Biochemist: What is the target, and where does the antibody sit on it?

Structural biologist: It is a Butyrivibrio poly(A) polymerase, possibly just one domain. The site combines an acidic turn between strands with a largely hydrophobic helical surface. All structures and changes in binding here are computed, and none is measured.

Biochemist: The target sequence is: MVIDKLSDFEGFLEVVEQCKGEVELVTPEGDRLNLKSKLCQIIALSSVFPQIAEIPNVEVFAHQPEDMERIAKFLFK

The starting Fv is: VH: QVKLVESGGGVVQPGRSLRLSCEASGFTLSKFVMHWVRQAPGKGLEWVAVILRSEKLKYYADSVKGRFTISRDNSKNTVFMQMDSLRAEDTAVYYCHRELSDDGDSDDYWGQGTLVTVSS VL: DIQMTQSPSTLSASVGDRVTITCRASQSIDNELAWYQQKAGKAPKLLIYKASSLQSGVPSRFSGSGSETDFTLTISSLQPDDVATYYCQQEFAYPLTFGQGTKVEIK

With each chain numbered sequentially, HC for heavy and LC for light, what makes contact?

Structural biologist: Mostly CDR-H2. HC L52 rests against target D31. HC R53 lies along target E29, G30 and D31, forming a salt bridge and a backbone hydrogen bond with D31. HC S54 hydrogen-bonds to target T27, E29 and D31. HC L57 meets target Q51, I52 and I55, the HC K58 backbone bonds to Q51, and HC Y59 meets V48. LC Y94 leans on target L39.

Biochemist: What happens in the first trial, HC L52I/S54A?

Structural biologist: It ranks worse than the start and cannot be placed reliably. Isoleucine branches closer to the backbone than leucine, and alanine lacks serine's hydroxyl. Either could disturb the fit around target D31.

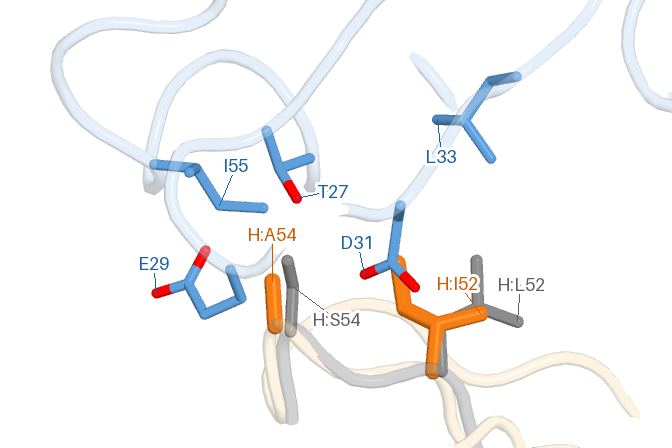
HC L52I/S54A is overlaid on the earlier pose near target T27, E29 and D31, with old side chains gray, new ones orange and target residues blue. These views use one predicted model apiece and draw its polar contacts as dashes; the description keeps to bonds found in a majority of the models.

Biochemist: And HC L57W/D102N with LC F92Q?

Structural biologist: That also ranks worse, with an uncertain pose, so the start stays. Tryptophan may be too bulky where HC L57 meets target I52 and I55. However, LC F92, which grazes target S37 and K38, also loses its ring. HC D102 has no steady contact to lose.

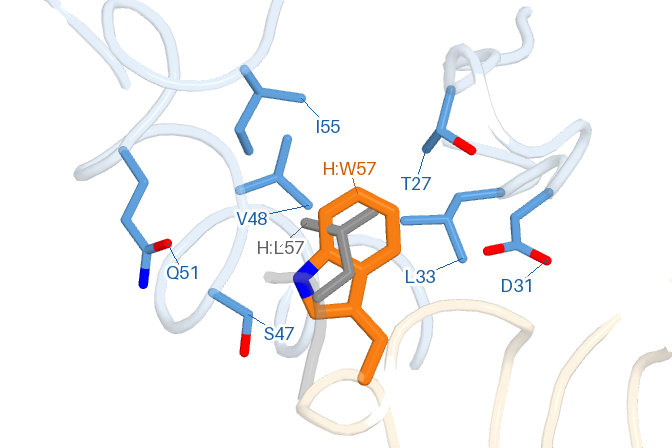
HC L57W is shown with target V48, Q51 and I55.

Biochemist: What about HC D102E with LC Q27M/Y94A?

Structural biologist: It is predicted to bind far better and becomes the best design so far. LC A94 only brushes target L39 and I42, and the pose shifts. HC L52 gains target L33 and I43, and the HC K56 backbone bonds to Q51, while HC S54 loses its side-chain hydrogen bonds. Removing the tyrosine may let the antibody settle onto more hydrophobic surface. The other two positions make no steady contact before or after, but no change is tested alone.

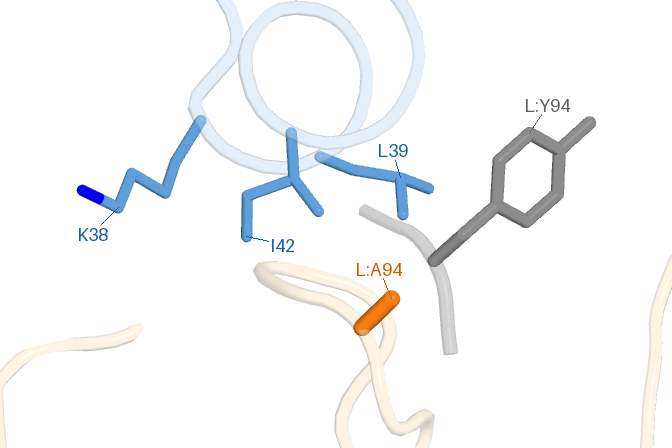
LC Y94A is shown with target K38, L39 and I42.

Biochemist: Building on that, what does HC E55P/S106L do?

Structural biologist: The modelled interface improves, and both changes are carried forward. HC E55 has no steady contact, whereas P55 just reaches target E29. Removing a negative charge near that glutamate, or stiffening the loop, could help. HC 106 makes no steady contact with either side chain, so its share is unclear.

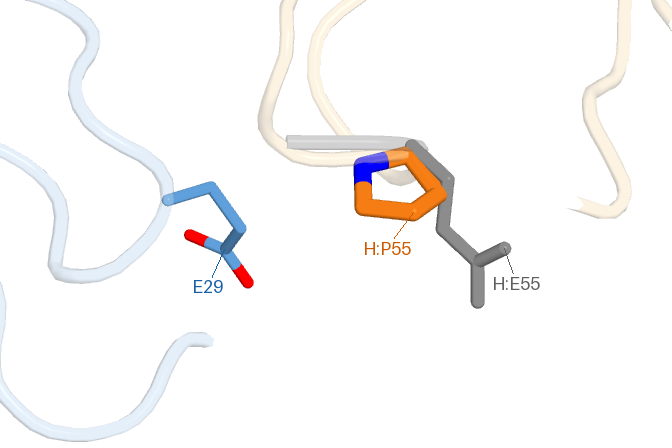
HC E55P is shown beside target E29.

Biochemist: How does HC L52T/S54K with LC L96I compare with that design?

Structural biologist: It ranks far worse, and no dependable pose emerges. Threonine offers less hydrophobic surface to target L33 and I43, and lysine may crowd the spot where HC S54 fits against T27. Isoleucine also reshapes LC L96, which now rests on target L39.

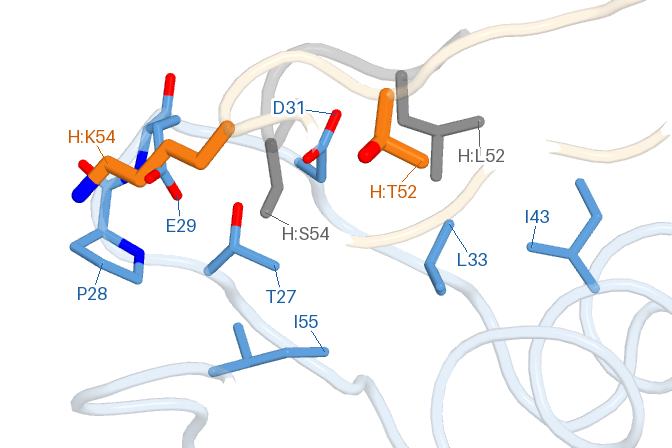
HC L52T/S54K is overlaid on the earlier pose near target T27, D31, L33 and I43.

Biochemist: What comes of HC L52M/R53H/Y59M?

Structural biologist: The modelled interface deteriorates sharply, and its geometry becomes uncertain. Histidine is short and mostly neutral, a poor substitute in the salt bridge to target D31. The flexible methionines may not reproduce the fit of HC L52, or of the HC Y59 ring, which now lies against target I42 and S46.

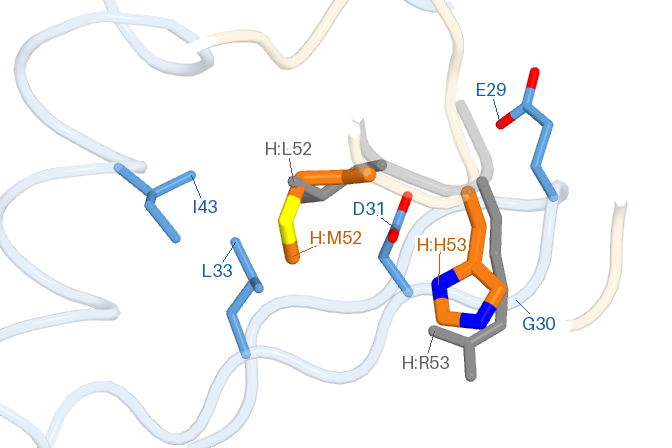
HC L52M/R53H is shown with target E29, D31, L33 and I43.

Biochemist: And HC R53K/P55L/L57R?

Structural biologist: It is predicted to bind far worse, with no trustworthy placement. Lysine keeps the charge but lacks arginine's flat, branched tip, and leucine removes proline's restraint. HC L57 now sits against target S47, V48 and I55, a largely nonpolar patch that probably suits a charge poorly.

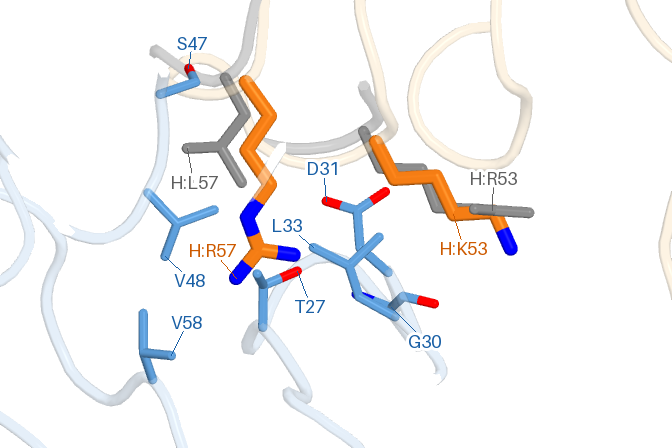
HC R53K/L57R is overlaid on the earlier pose near target D31, S47 and V48.

Biochemist: How does HC R53F/K56S/K58V fare?

Structural biologist: Far worse in the ranking, and the model cannot position it securely. Phenylalanine cannot form the salt bridge to target D31. Serine probably cannot reach the target E54 backbone as HC K56 does. HC K58 bonds to target S47 through its backbone, so valine's effect is harder to judge.

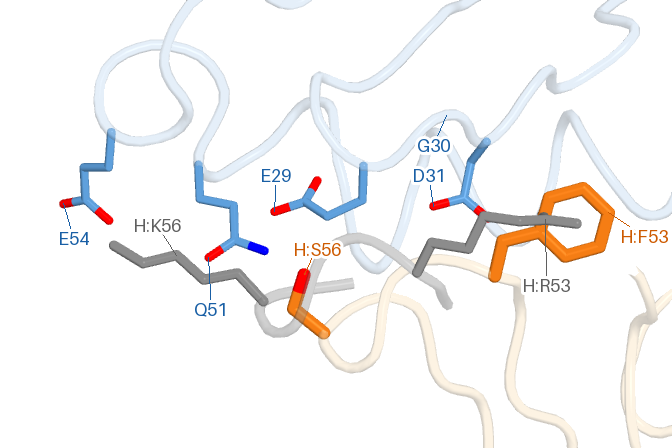
HC R53F/K56S is shown with target D31, Q51 and E54.

Biochemist: What about HC S30G/L52E?

Structural biologist: The pair is predicted to destabilize the complex greatly, and the pose is unresolved. HC S30 only skims target E29, so I suspect the glutamate. It would put a negative charge beside target D31 and against hydrophobic L33 and I43.

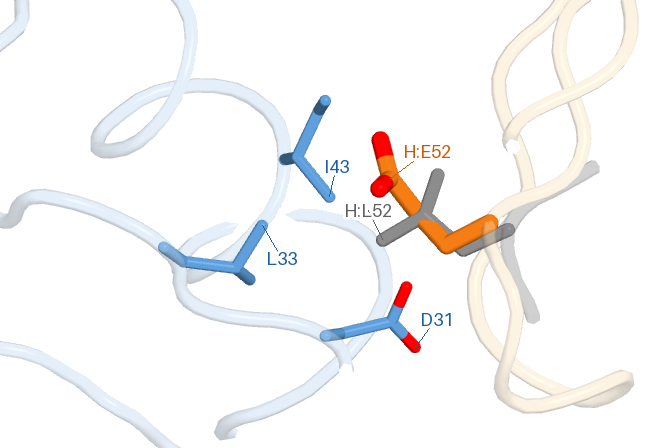
HC L52E is shown with target D31, L33 and I43.

Biochemist: And HC L52T/S54Q with LC F92R?

Structural biologist: This ranks far worse, again without a clear pose. LC F92 lies against target K38, and its backbone bonds to that of L39. Arginine would bring like charges together there. The HC changes meanwhile shrink a hydrophobic contact and add bulk beside target T27.

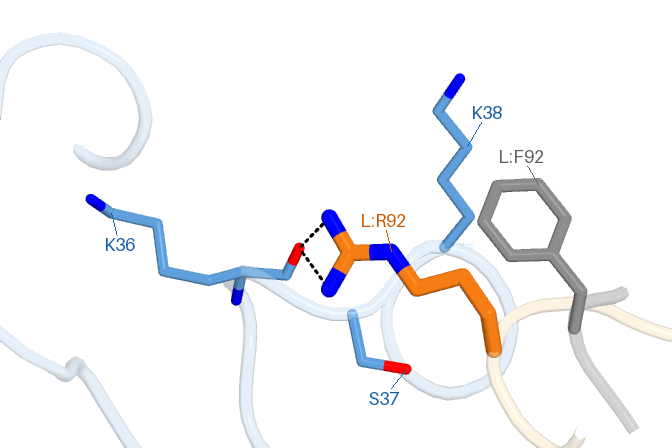
LC F92R is shown with target K36, S37 and K38.

Biochemist: What does HC R53P/S54Q/Y59F do?

Structural biologist: Predicted binding is far worse, and the placement is doubtful. Proline at HC 53 removes both the charge and the backbone NH, threatening the links to target D31. With glutamine added next door, we cannot tell whether HC Y59 needs its hydroxyl.

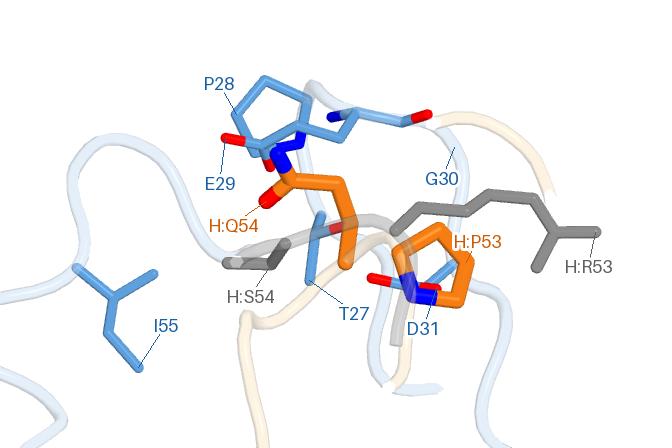
HC R53P/S54Q is overlaid on the earlier pose near target T27, E29 and D31.

Biochemist: And HC R53L/Y59K?

Structural biologist: It ranks far worse, though its contacts can still be read. HC L53 keeps the contacts along target E29 to D31 and the backbone bond, but loses the salt bridge. HC K59 keeps target S46 but loses I42. HC S54 and P55 press closer to target E29, apparently without compensating. The charge pair, the aromatic contact or both seem to matter.

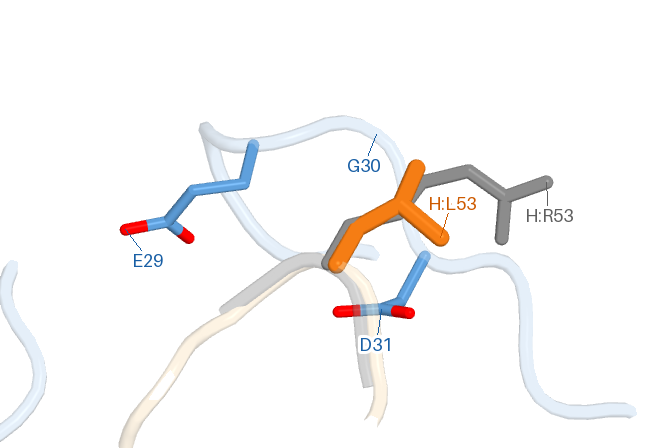
HC R53L is shown with target E29, G30 and D31.

Biochemist: What happens with HC S54G/K58Y and LC F92T?

Structural biologist: The modelled interface deteriorates greatly, leaving no reliable arrangement. Glycine removes the side chain facing target T27 and may loosen the loop, while threonine offers target K38 less surface than a ring. Tyrosine could in principle keep the HC 58 backbone bond to target S47.

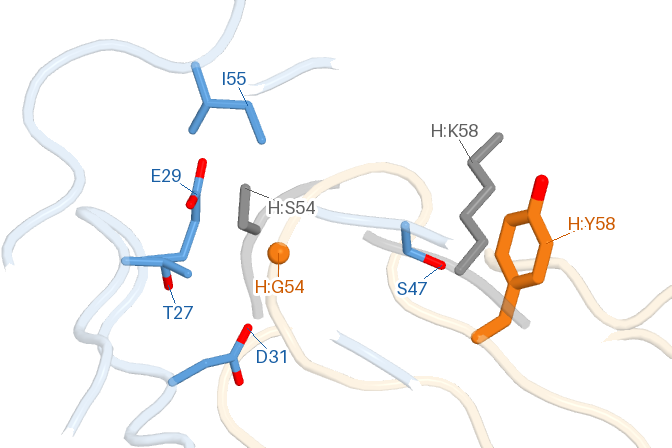
HC S54G/K58Y is shown with target T27, D31 and S47.

Biochemist: How about HC L52V/R53Y/L57G?

Structural biologist: It is predicted to bind far worse and has no well-defined pose. Valine may fall short of target L33 and I43, tyrosine gives up the D31 salt bridge, and glycine leaves nothing to cover V48 and I55.

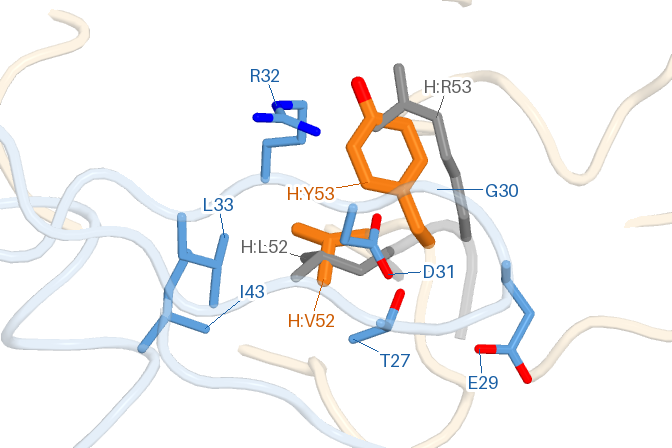
HC L52V/R53Y is overlaid on the earlier pose near target D31, L33 and I43.

Biochemist: And HC F32Y with LC M27Q, which restores the starting glutamine?

Structural biologist: That ranks worse than the best design so far. Neither position touches the target steadily before or after, so the contacts do not explain it, and the loss could come from either change.

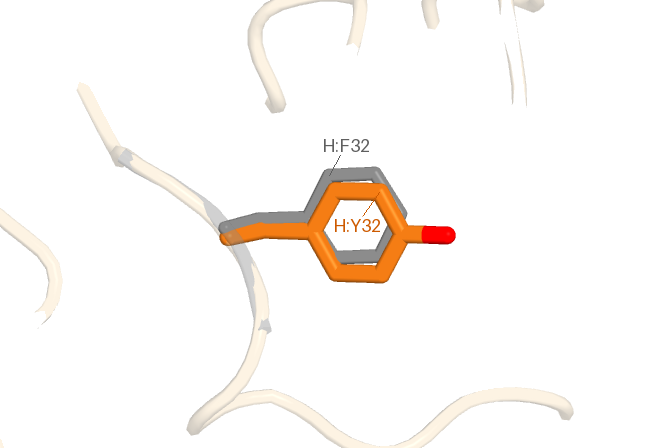
HC F32Y is shown with no target residue close enough to draw.

Biochemist: What does HC S54D/Y59P give?

Structural biologist: A large predicted destabilization of the complex, with the pose in doubt. Aspartate brings a negative charge near target E29 and D31. Proline removes the ring covering target I42 and S46 and may distort the antibody's strand.

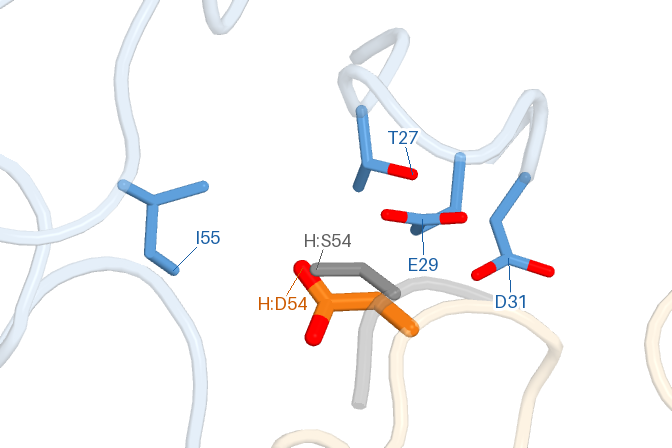
HC S54D is shown with target T27, E29 and D31.

Biochemist: And HC S54L/L57D?

Structural biologist: The ranking is far worse, and no convincing pose is found. Leucine may be too large beside target T27, while aspartate would pay a desolvation cost against V48 and I55.

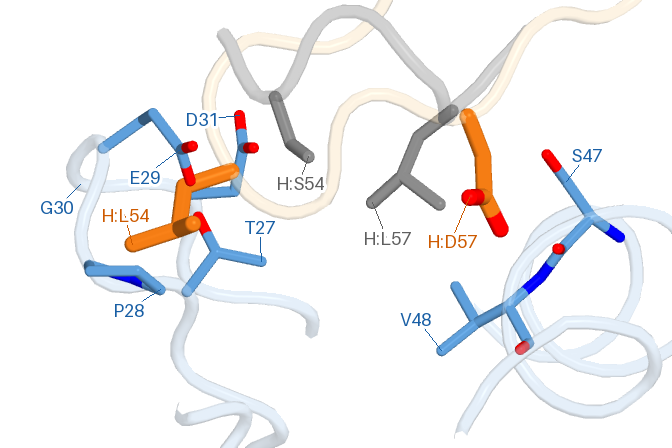
HC S54L/L57D is overlaid on the earlier pose near target T27, D31, S47 and V48.

Biochemist: What about HC R53A with LC E91Y/A93T?

Structural biologist: It is predicted to bind far worse. HC A53 keeps target E29 and the backbone bond to D31, but loses the salt bridge and the side-chain contact with G30 and D31. LC 91 still only grazes target L39, as LC 93 does K38, L39 and I42. That points toward the missing arginine, without isolating it.

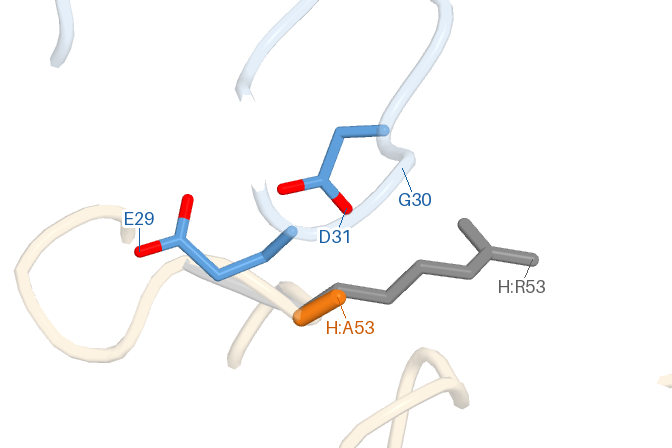
HC R53A is shown with target E29, G30 and D31.

Biochemist: Which design is best overall?

Structural biologist: The one from the fourth trial, carrying HC E55P/D102E/S106L and LC Q27M/Y94A. It ranks far better than the start, and its interface is confidently predicted.

Its sequence is: VH: QVKLVESGGGVVQPGRSLRLSCEASGFTLSKFVMHWVRQAPGKGLEWVAVILRSPKLKYYADSVKGRFTISRDNSKNTVFMQMDSLRAEDTAVYYCHRELSEDGDLDDYWGQGTLVTVSS VL: DIQMTQSPSTLSASVGDRVTITCRASMSIDNELAWYQQKAGKAPKLLIYKASSLQSGVPSRFSGSGSETDFTLTISSLQPDDVATYYCQQEFAAPLTFGQGTKVEIK

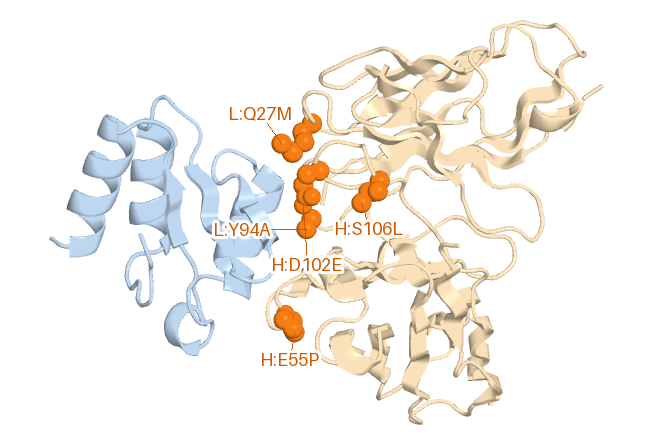
The final complex shows the target in pale blue, the binder in pale orange and side chains that differ from the start as orange spheres.

Biochemist: So what does this target want from a binder?

Structural biologist: The predictions favor a largely preserved CDR-H2. At the acidic turn, that means arginine at HC 53 to pair with target D31, and a small serine at HC 54 against T27. The hydrophobic surface appears to suit leucine at HC 52 for target L33 and I43, leucine at HC 57 for V48 and I55, and tyrosine at HC 59 for I42. HC K56 and K58 add hydrogen bonds to target Q51, E54 and S47, while LC F92 and L96 cover K38 and L39.

The gains come with changes around that core, including a small residue at LC 94 and proline at HC 55. The predictions argue against acids near target E29 and D31, bulk at HC 54, charges on the hydrophobic patches and losing the arginine. Every trial combines changes, so each of these preferences remains an inference.